Biochemist: What is the target, and where does the design start?

Structural biologist: The target is a head decoration protein from Marinomonas, or possibly one domain of it, and the binder is an 81-residue helical minibinder. All structures and changes in binding here come from computation, not measurement.

Biochemist: These are the sequences.

Target: MSDNYGMASVEDVSENFIPFITGEKPQITDTVTIASGSNVAQRALLGRVTATGKYIPCVKTATDGSQIPRRIAIYATDATAADALCPVYCEVECNPSLLVLDDSWSSTNEVKELLADQGIYLRLPV

Starting binder: SYKDQIRRELERLLELAYQLRAQVRNQPANPNNEPVLEFFEHQLRQLMQRAGGDPSFDDIIQEIKEVLREIREEIRRKEQQ

Modelled complex:
Amino acid sequence: MSDNYGMASVEDVSENFIPFITGEKPQITDTVTIASGSNVAQRALLGRVTATGKYIPCVKTATDGSQIPRRIAIYATDATAADALCPVYCEVECNPSLLVLDDSWSSTNEVKELLADQGIYLRLPV
Amino acid sequence: SYKDQIRRELERLLELAYQLRAQVRNQPANPNNEPVLEFFEHQLRQLMQRAGGDPSFDDIIQEIKEVLREIREEIRRKEQQ
Repeated sequence: MSDNYGMASVEDVSENFIPFITGEKPQITDTVTIASGSNVAQRALLGRVTATGKYIPCVKTATDGSQIPRRIAIYATDATAADALCPVYCEVECNPSLLVLDDSWSSTNEVKELLADQGIYLRLPV
Repeated sequence: SYKDQIRRELERLLELAYQLRAQVRNQPANPNNEPVLEFFEHQLRQLMQRAGGDPSFDDIIQEIKEVLREIREEIRRKEQQ
């Protein structure tokens, strides 16, 4: 039969694009509730409020449980007026330069080991 | 088992779809709703591909499709208000 199956499309792609996902590990995702009063950026680091089980931006100095890095927002999510559902990465290999951190963290190096405990690995693109 | 994992993921997606439906029905219009709906539609397509046409999943897949359709209609209704 025909041996003409191997035609590949070659496209001009921008060399400036730096993807957030950096490995071949399949992502594990979920959807969480962002607590009312928060406005969450895309790729924001999230923590979980122990009393409610809802998520807010991870602030290092918090005392309600949300100081523990747990998830990364897939989309920006405005929950200022009401709770809102937010897809999140649970496990992922990702570029630390694109992670959005609250100013309470000095750098992504501070959260690297904490995130590895959750299955989130900060790795530069290969 | 692989089949049990697919069923659990479909059941979780259905639960999330019900939560999104309640969010859309009970709250003011929110531009976040459309991206979340599209994310769920993508998740369903991936699960359907993994299910490989196994008819044991047909009922839950159809229920998810119906709930997602209802969500889209409700989003449209809120945009018309």

How do they fit together?

Structural biologist: The binder's first two helices lie against target strands and loops. On helix 1, Arg12 forms a salt bridge with target Asp30, while Leu16, Leu20 and Gln23 meet target Thr31, Leu85 and Ala84 respectively. On helix 2, Pro35, Val36, Phe39 and Phe40 cover a patch including target Thr31, Tyr75 and Pro87. Each step makes substitutions in the template, the best binder so far.

Biochemist: What comes of arginine 12 to alanine with asparagine 30 to aspartate, in the binder's loop?

Structural biologist: The pair is predicted to be very harmful, leaving no reliable pose. Alanine cannot reproduce Arg12's salt bridge or its hydrogen bond to the target's Thr31 backbone. The new aspartate may also be repelled by target Asp78, which Asn30 grazes.

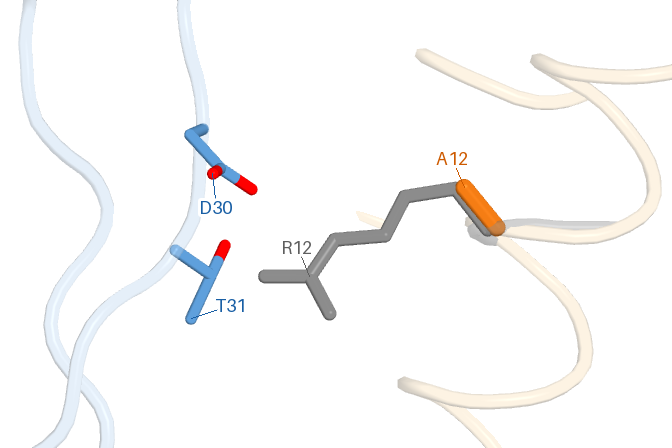
Arginine 12 to alanine, overlaid on the template's pose near target Asp30 and Thr31, with the old side chain gray, the new orange and target residues blue. The close-ups each come from a single predicted structure, whose polar contacts are dashed; the discussion ignores those that don't recur across predictions.

Biochemist: And glutamine 27 to tyrosine with valine 36 to phenylalanine?

Structural biologist: They are predicted to destabilize the complex greatly, and no convincing pose emerges. In the template, loop residue Gln27 hydrogen-bonds to the target's Asp83 backbone and Val36 rests on target Pro87. Either aromatic ring may be too bulky.

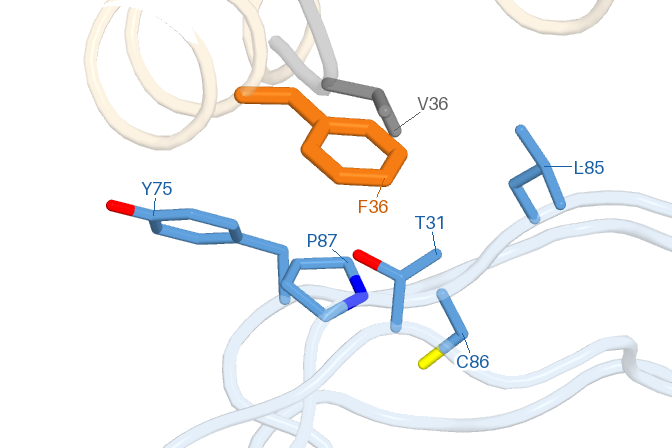
Valine 36 to phenylalanine, with target Tyr75, Leu85 and Pro87.

Biochemist: How about glutamine 23 to glutamate alone?

Structural biologist: That is predicted to be harmful. Gln23 touches target Ala84 and hydrogen-bonds to the Leu85 backbone, whereas glutamate only leans on Leu85. A carboxylate lacks the amide's hydrogen-bond donor, which may explain the loss.

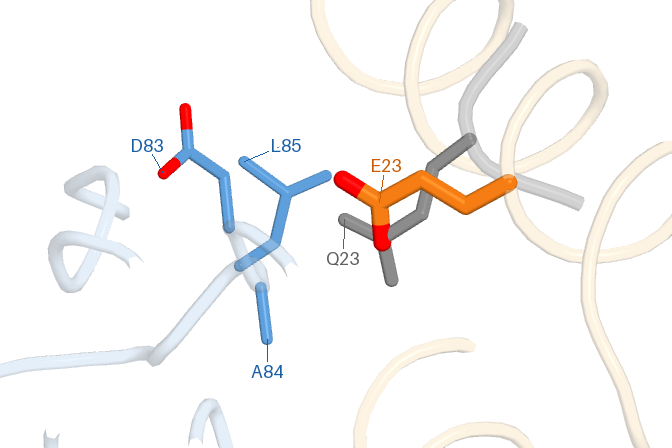
Glutamine 23 to glutamate, beside target Asp83, Ala84 and Leu85.

Biochemist: What about arginine 12 to lysine with glutamine 23 to leucine?

Structural biologist: Together they are predicted to destabilize the complex. Lysine keeps the salt bridge to target Asp30 but not the bond to Thr31. Leucine touches target Leu85 but gives up the backbone bond and Ala84. The pose shifts, bringing binder Val36 against Leu85, apparently without making up the difference.

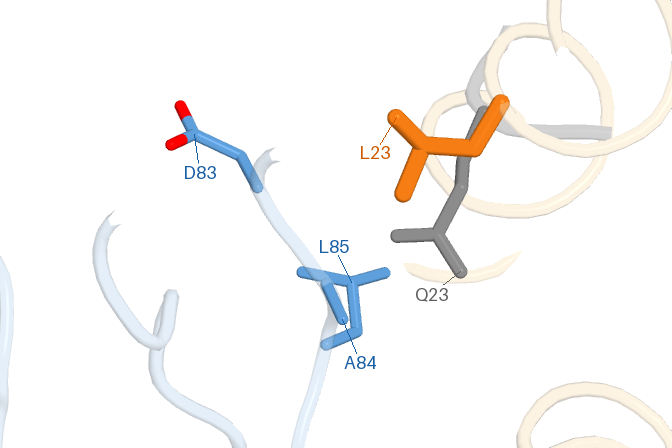
Glutamine 23 to leucine, near target Asp83, Ala84 and Leu85.

Biochemist: Arginine 12 to tyrosine, with phenylalanine 40 to isoleucine?

Structural biologist: A large destabilization is predicted, with no trustworthy pose. Tyrosine has no positive charge for target Asp30, and isoleucine removes the ring lying on target Thr31. Either could be responsible.

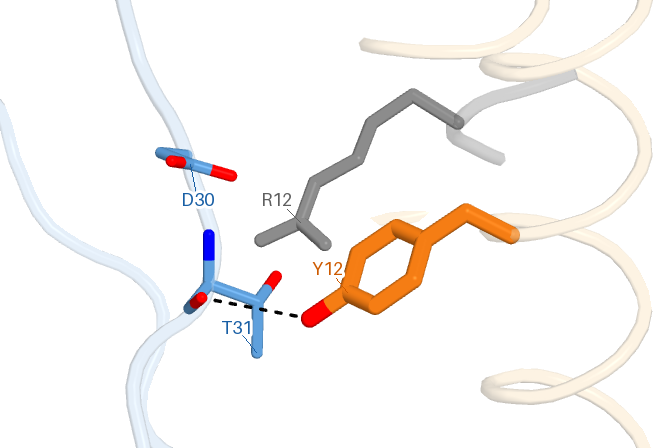
Arginine 12 to tyrosine, with target Asp30 and Thr31.

Biochemist: What does leucine 20 to methionine do?

Structural biologist: By itself it is predicted to be very harmful. Leucine sits against target Leu85, which methionine only brushes, and binder Asn32 loses its hydrogen bond to the target's Asp78 backbone. Leucine's branched shape seems to matter, beyond being hydrophobic.

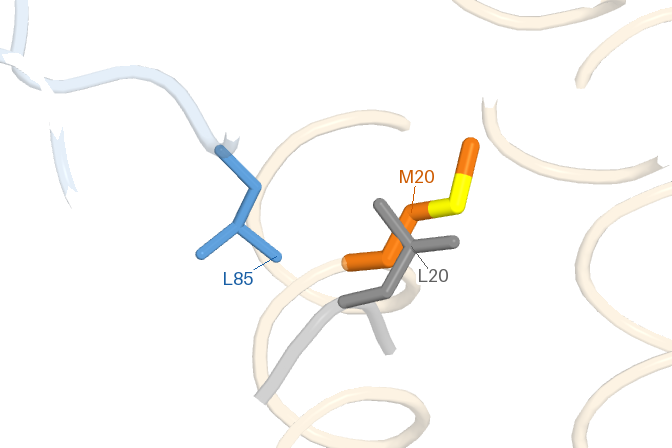
Leucine 20 to methionine, beside target Leu85.

Biochemist: And leucine 20 to phenylalanine with glutamine 27 to glutamate?

Structural biologist: These are predicted to destabilize the complex severely, and the binder's placement becomes uncertain. The ring may crowd target Leu85, while glutamate swaps the amide bonded to target Asp83 for a negative charge beside that acid.

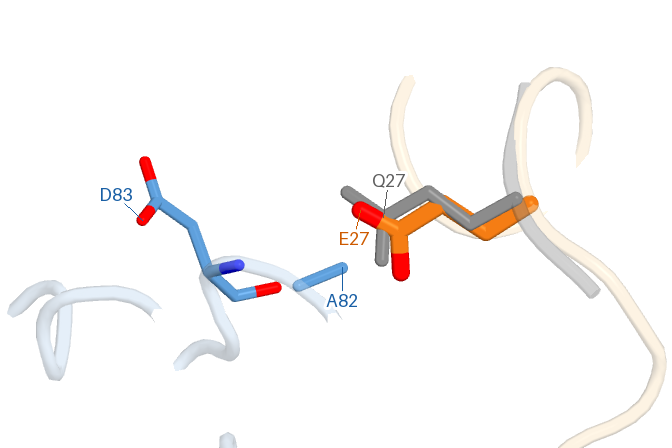
Glutamine 27 to glutamate, overlaid on the template's pose near target Ala82 and Asp83.

Biochemist: What of glutamine 23 to methionine with glutamate 34 to glutamine?

Structural biologist: The pair is predicted to stabilize the complex and becomes the template. Methionine gives up the backbone hydrogen bond but lies along target Asp83, Ala84 and Leu85, and binder Val36 gains contact with Leu85. A long, flexible side chain plausibly fits this stretch better than leucine. Position 34, on helix 2, makes no lasting target contact either way, though it may still contribute.

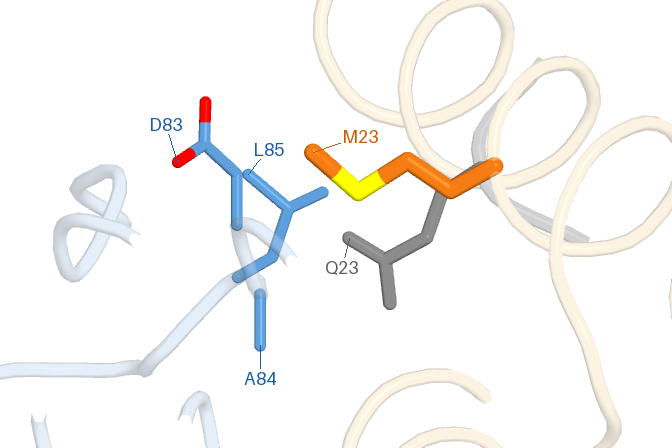
Glutamine 23 to methionine, with target Asp83, Ala84 and Leu85.

Biochemist: Next, phenylalanine 39 to isoleucine and phenylalanine 40 to leucine?

Structural biologist: They are predicted to be very harmful, and no dependable pose remains. Phe39 spans target Ile74, Tyr75 and Pro87, while Phe40 covers Thr31. Smaller aliphatic side chains probably cannot match the rings' broad, flat surfaces.

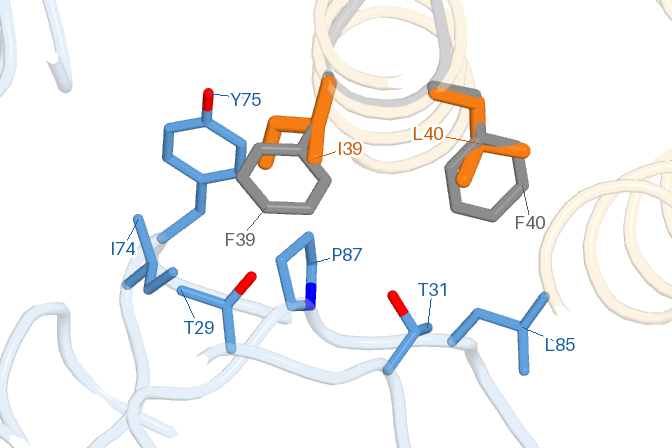
Phenylalanine 39 to isoleucine and phenylalanine 40 to leucine, overlaid on the template's pose near target Thr31, Ile74, Tyr75 and Pro87.

Biochemist: How does asparagine 32 to serine fare?

Structural biologist: It is predicted to be helpful and is carried forward. In the current template, Asn32, early in helix 2, just rests on target Thr77. Serine hydrogen-bonds to the target's Asp78 backbone, and as the pose shifts, binder Gln27 regains its bond to target Asp83. The shorter side chain may let the loops settle together.

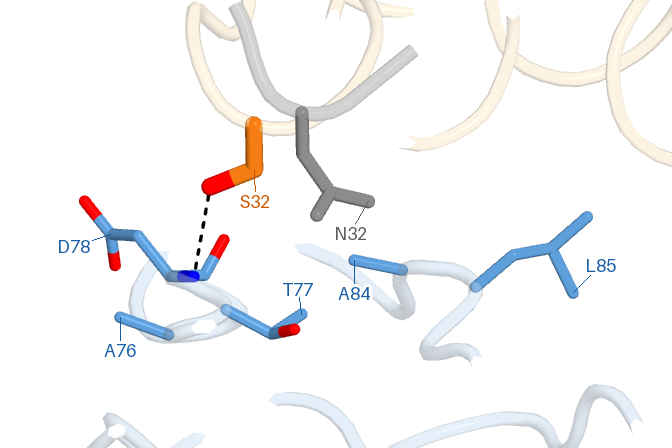
Asparagine 32 to serine, near target Thr77 and Asp78.

Biochemist: Glutamate 9 to threonine, with phenylalanine 40 to isoleucine?

Structural biologist: The complex is predicted to be strongly destabilized. On helix 1, Glu9 only skims target Tyr5, and threonine makes no lasting contact. Isoleucine loses Phe40's hold on target Thr31; binder Arg12 also loses its bond to Thr31, and Phe39 leaves target Ile74. I suspect the missing ring, but it isn't isolated.

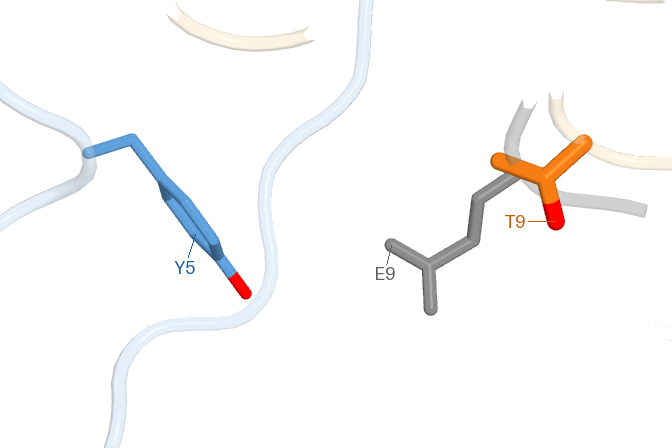
Glutamate 9 to threonine, with target Tyr5.

Biochemist: And aspartate 54 to asparagine?

Structural biologist: That is predicted to be neutral, so the template stays. The pose moves, but neither side chain at this loop position engages the target, which may be why the charge matters little.

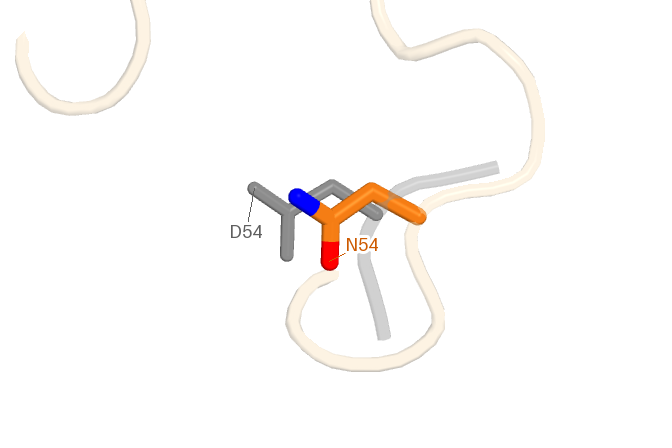
Aspartate 54 to asparagine, with no target residue close enough to show.

Biochemist: What about arginine 12 to glutamine with leucine 16 to isoleucine?

Structural biologist: This combination is predicted to be very harmful. Uncharged glutamine loses both target Asp30 and Thr31. Isoleucine keeps Leu16's contact with Thr31 and adds target Leu85, but the pose shifts and binder Gln27 loses its backbone bond. The extra packing apparently cannot compensate.

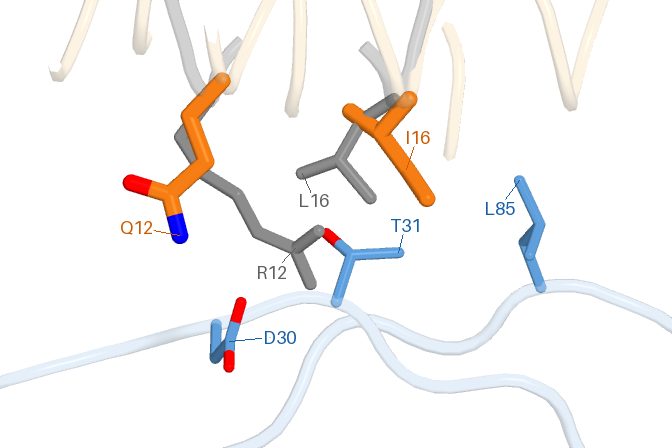
Arginine 12 to glutamine and leucine 16 to isoleucine, near target Asp30, Thr31 and Leu85.

Biochemist: Asparagine 30 to glutamine, together with phenylalanine 40 to leucine?

Structural biologist: They are predicted to destabilize the complex greatly. Asn30 by now hydrogen-bonds to the target's Asp78 backbone, and glutamine does too, but binder Ser32 loses its own bond there as the pose changes. Leucine scarcely reaches target Thr31. The longer amide, the missing ring or both could unsettle the fit.

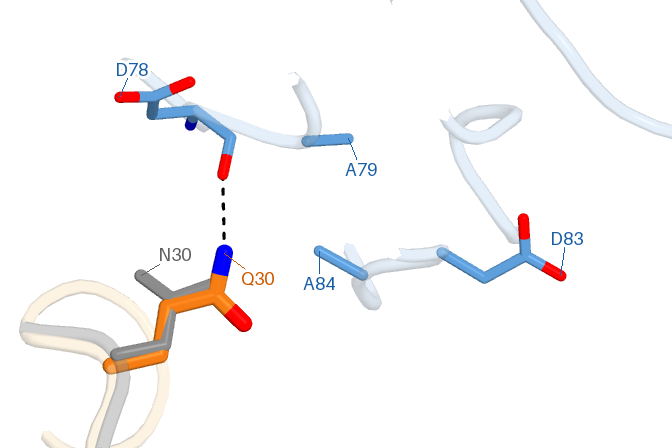
Asparagine 30 to glutamine, near target Asp78 and Asp83.

Biochemist: How about glutamine 19 to lysine with phenylalanine 39 to alanine?

Structural biologist: Great harm is predicted, with no credible pose. Gln19, on helix 1, only grazes target Thr33 and Leu85, so the likelier cause is leaving a mere methyl where Phe39 covers target Ile74, Tyr75 and Pro87.

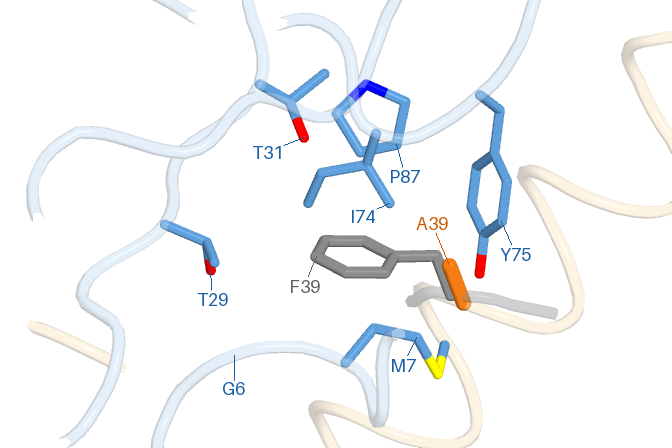
Phenylalanine 39 to alanine, overlaid on the template's pose near target Ile74, Tyr75 and Pro87.

Biochemist: Histidine 42 to valine and glutamine 43 to tyrosine?

Structural biologist: These helix 2 substitutions are predicted to be very harmful. Gln43 lightly touches target Tyr5, Gly6, Met7 and Thr29; tyrosine makes no lasting contact, nor does either residue at 42. The pose shifts and binder Gln27 loses its bond to target Asp83. The local contacts hardly explain so large an effect.

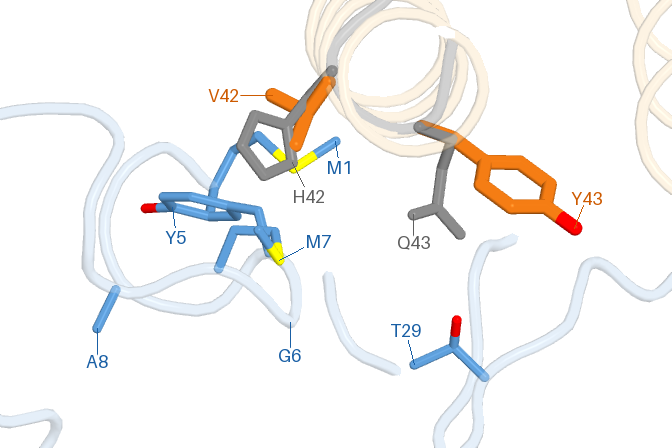
Histidine 42 to valine and glutamine 43 to tyrosine, near target Tyr5, Gly6, Met7 and Thr29.

Biochemist: And methionine 48 to glutamate with isoleucine 64 to valine?

Structural biologist: They are predicted to stabilize the complex, and both enter the template. The pose shifts, but neither position, on helices 2 and 3 respectively, holds a target contact before or after, so the contacts leave the gain unexplained.

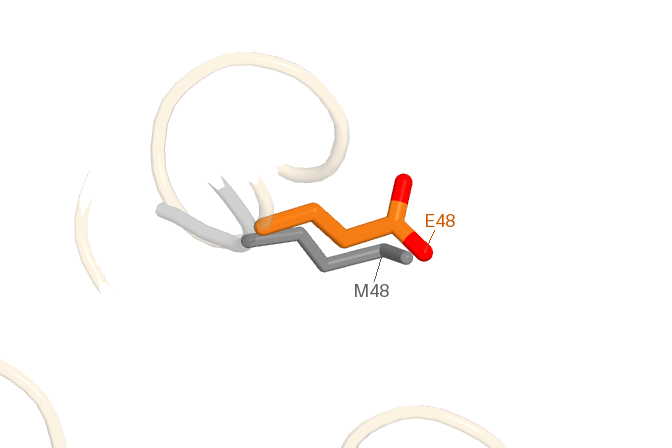
Methionine 48 to glutamate, with no target residue within range.

Biochemist: What comes of leucine 20 to arginine with glutamine 27 to leucine?

Structural biologist: Severe destabilization is predicted, and the pose is no longer reliable. Arginine brings a charge to the nonpolar contact with target Leu85. Gln27 touches target Ala82 and bonds to the Asp83 backbone, a bond leucine's side chain cannot make.

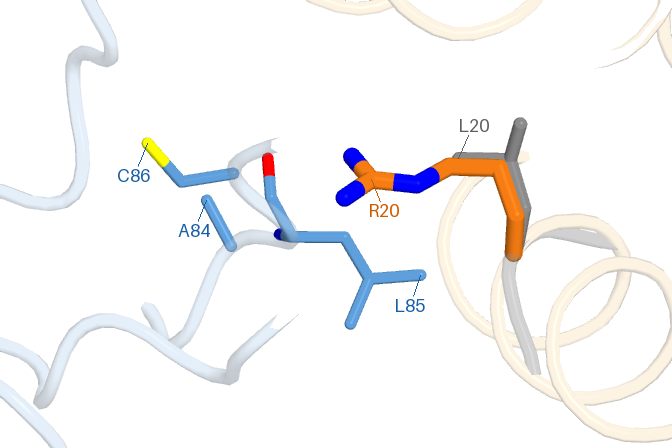
Leucine 20 to arginine, overlaid on the template's pose near target Ala84 and Leu85.

Biochemist: And leucine 16 to proline?

Structural biologist: It is predicted to be harmful. Proline still touches target Thr31, as leucine does, but binder Arg12 loses its salt bridge and backbone bond. Proline lacks the backbone NH a helix needs, so it probably distorts the turn that positions Arg12.

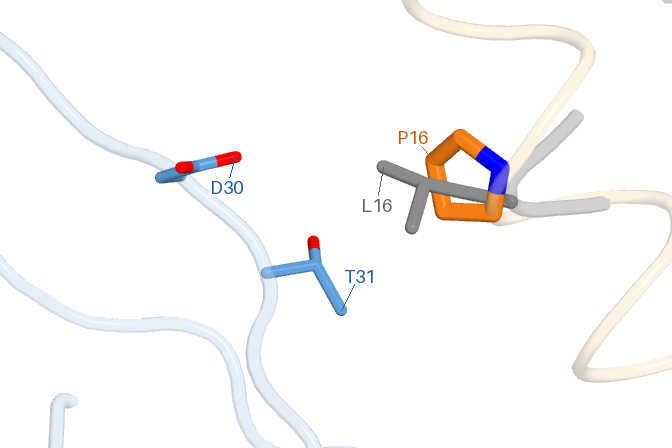
Leucine 16 to proline, with target Asp30 and Thr31.

Biochemist: Which design is best overall?

Structural biologist: The one carrying Met23, Ser32, Gln34, Glu48 and Val64. It is predicted to bind far better than the start, with a confidently modelled interface.

Final binder: SYKDQIRRELERLLELAYQLRAMVRNQPANPSNQPVLEFFEHQLRQLEQRAGGDPSFDDIIQEVKEVLREIREEIRRKEQQ

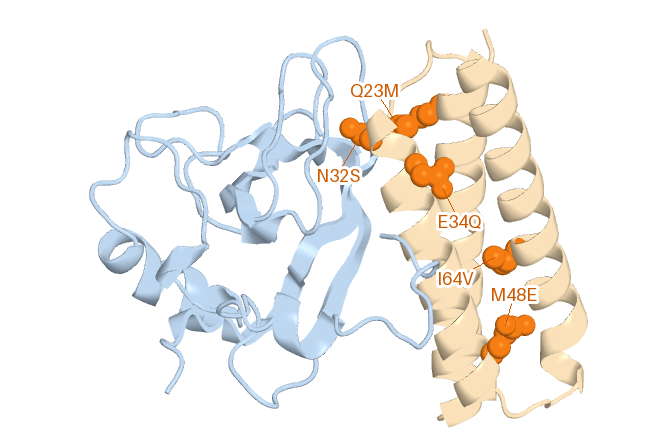
The final complex, with the target pale blue, the binder pale orange and the substituted side chains as orange spheres.

Biochemist: So what does this target want from a binder?

Structural biologist: The predictions favor a fitted hydrophobic center with polar anchors around it. That means Leu16 on target Thr31, Leu20 and Val36 on Leu85, and flexible Met23 along Asp83 to Leu85. Binder Pro35 meets target Tyr75, aromatic Phe39 covers Thr29, Ile74, Tyr75 and Pro87, and Phe40 covers Thr31. At one edge, Arg12 supplies both a charge for target Asp30 and a hydrogen bond to the Thr31 backbone. At the other, the neutral polar Gln27, Asn30 and Ser32 bond to the target backbone at Asp83 and Asp78.

They disfavor replacing Arg12, shrinking either phenylalanine, reshaping Leu20, adding acids near the target's acidic loop, and putting proline in helix 1. The evidence is firmest at binder positions 16, 20, 23 and 32, where substitutions appear alone; elsewhere in the interface it rests on pairs.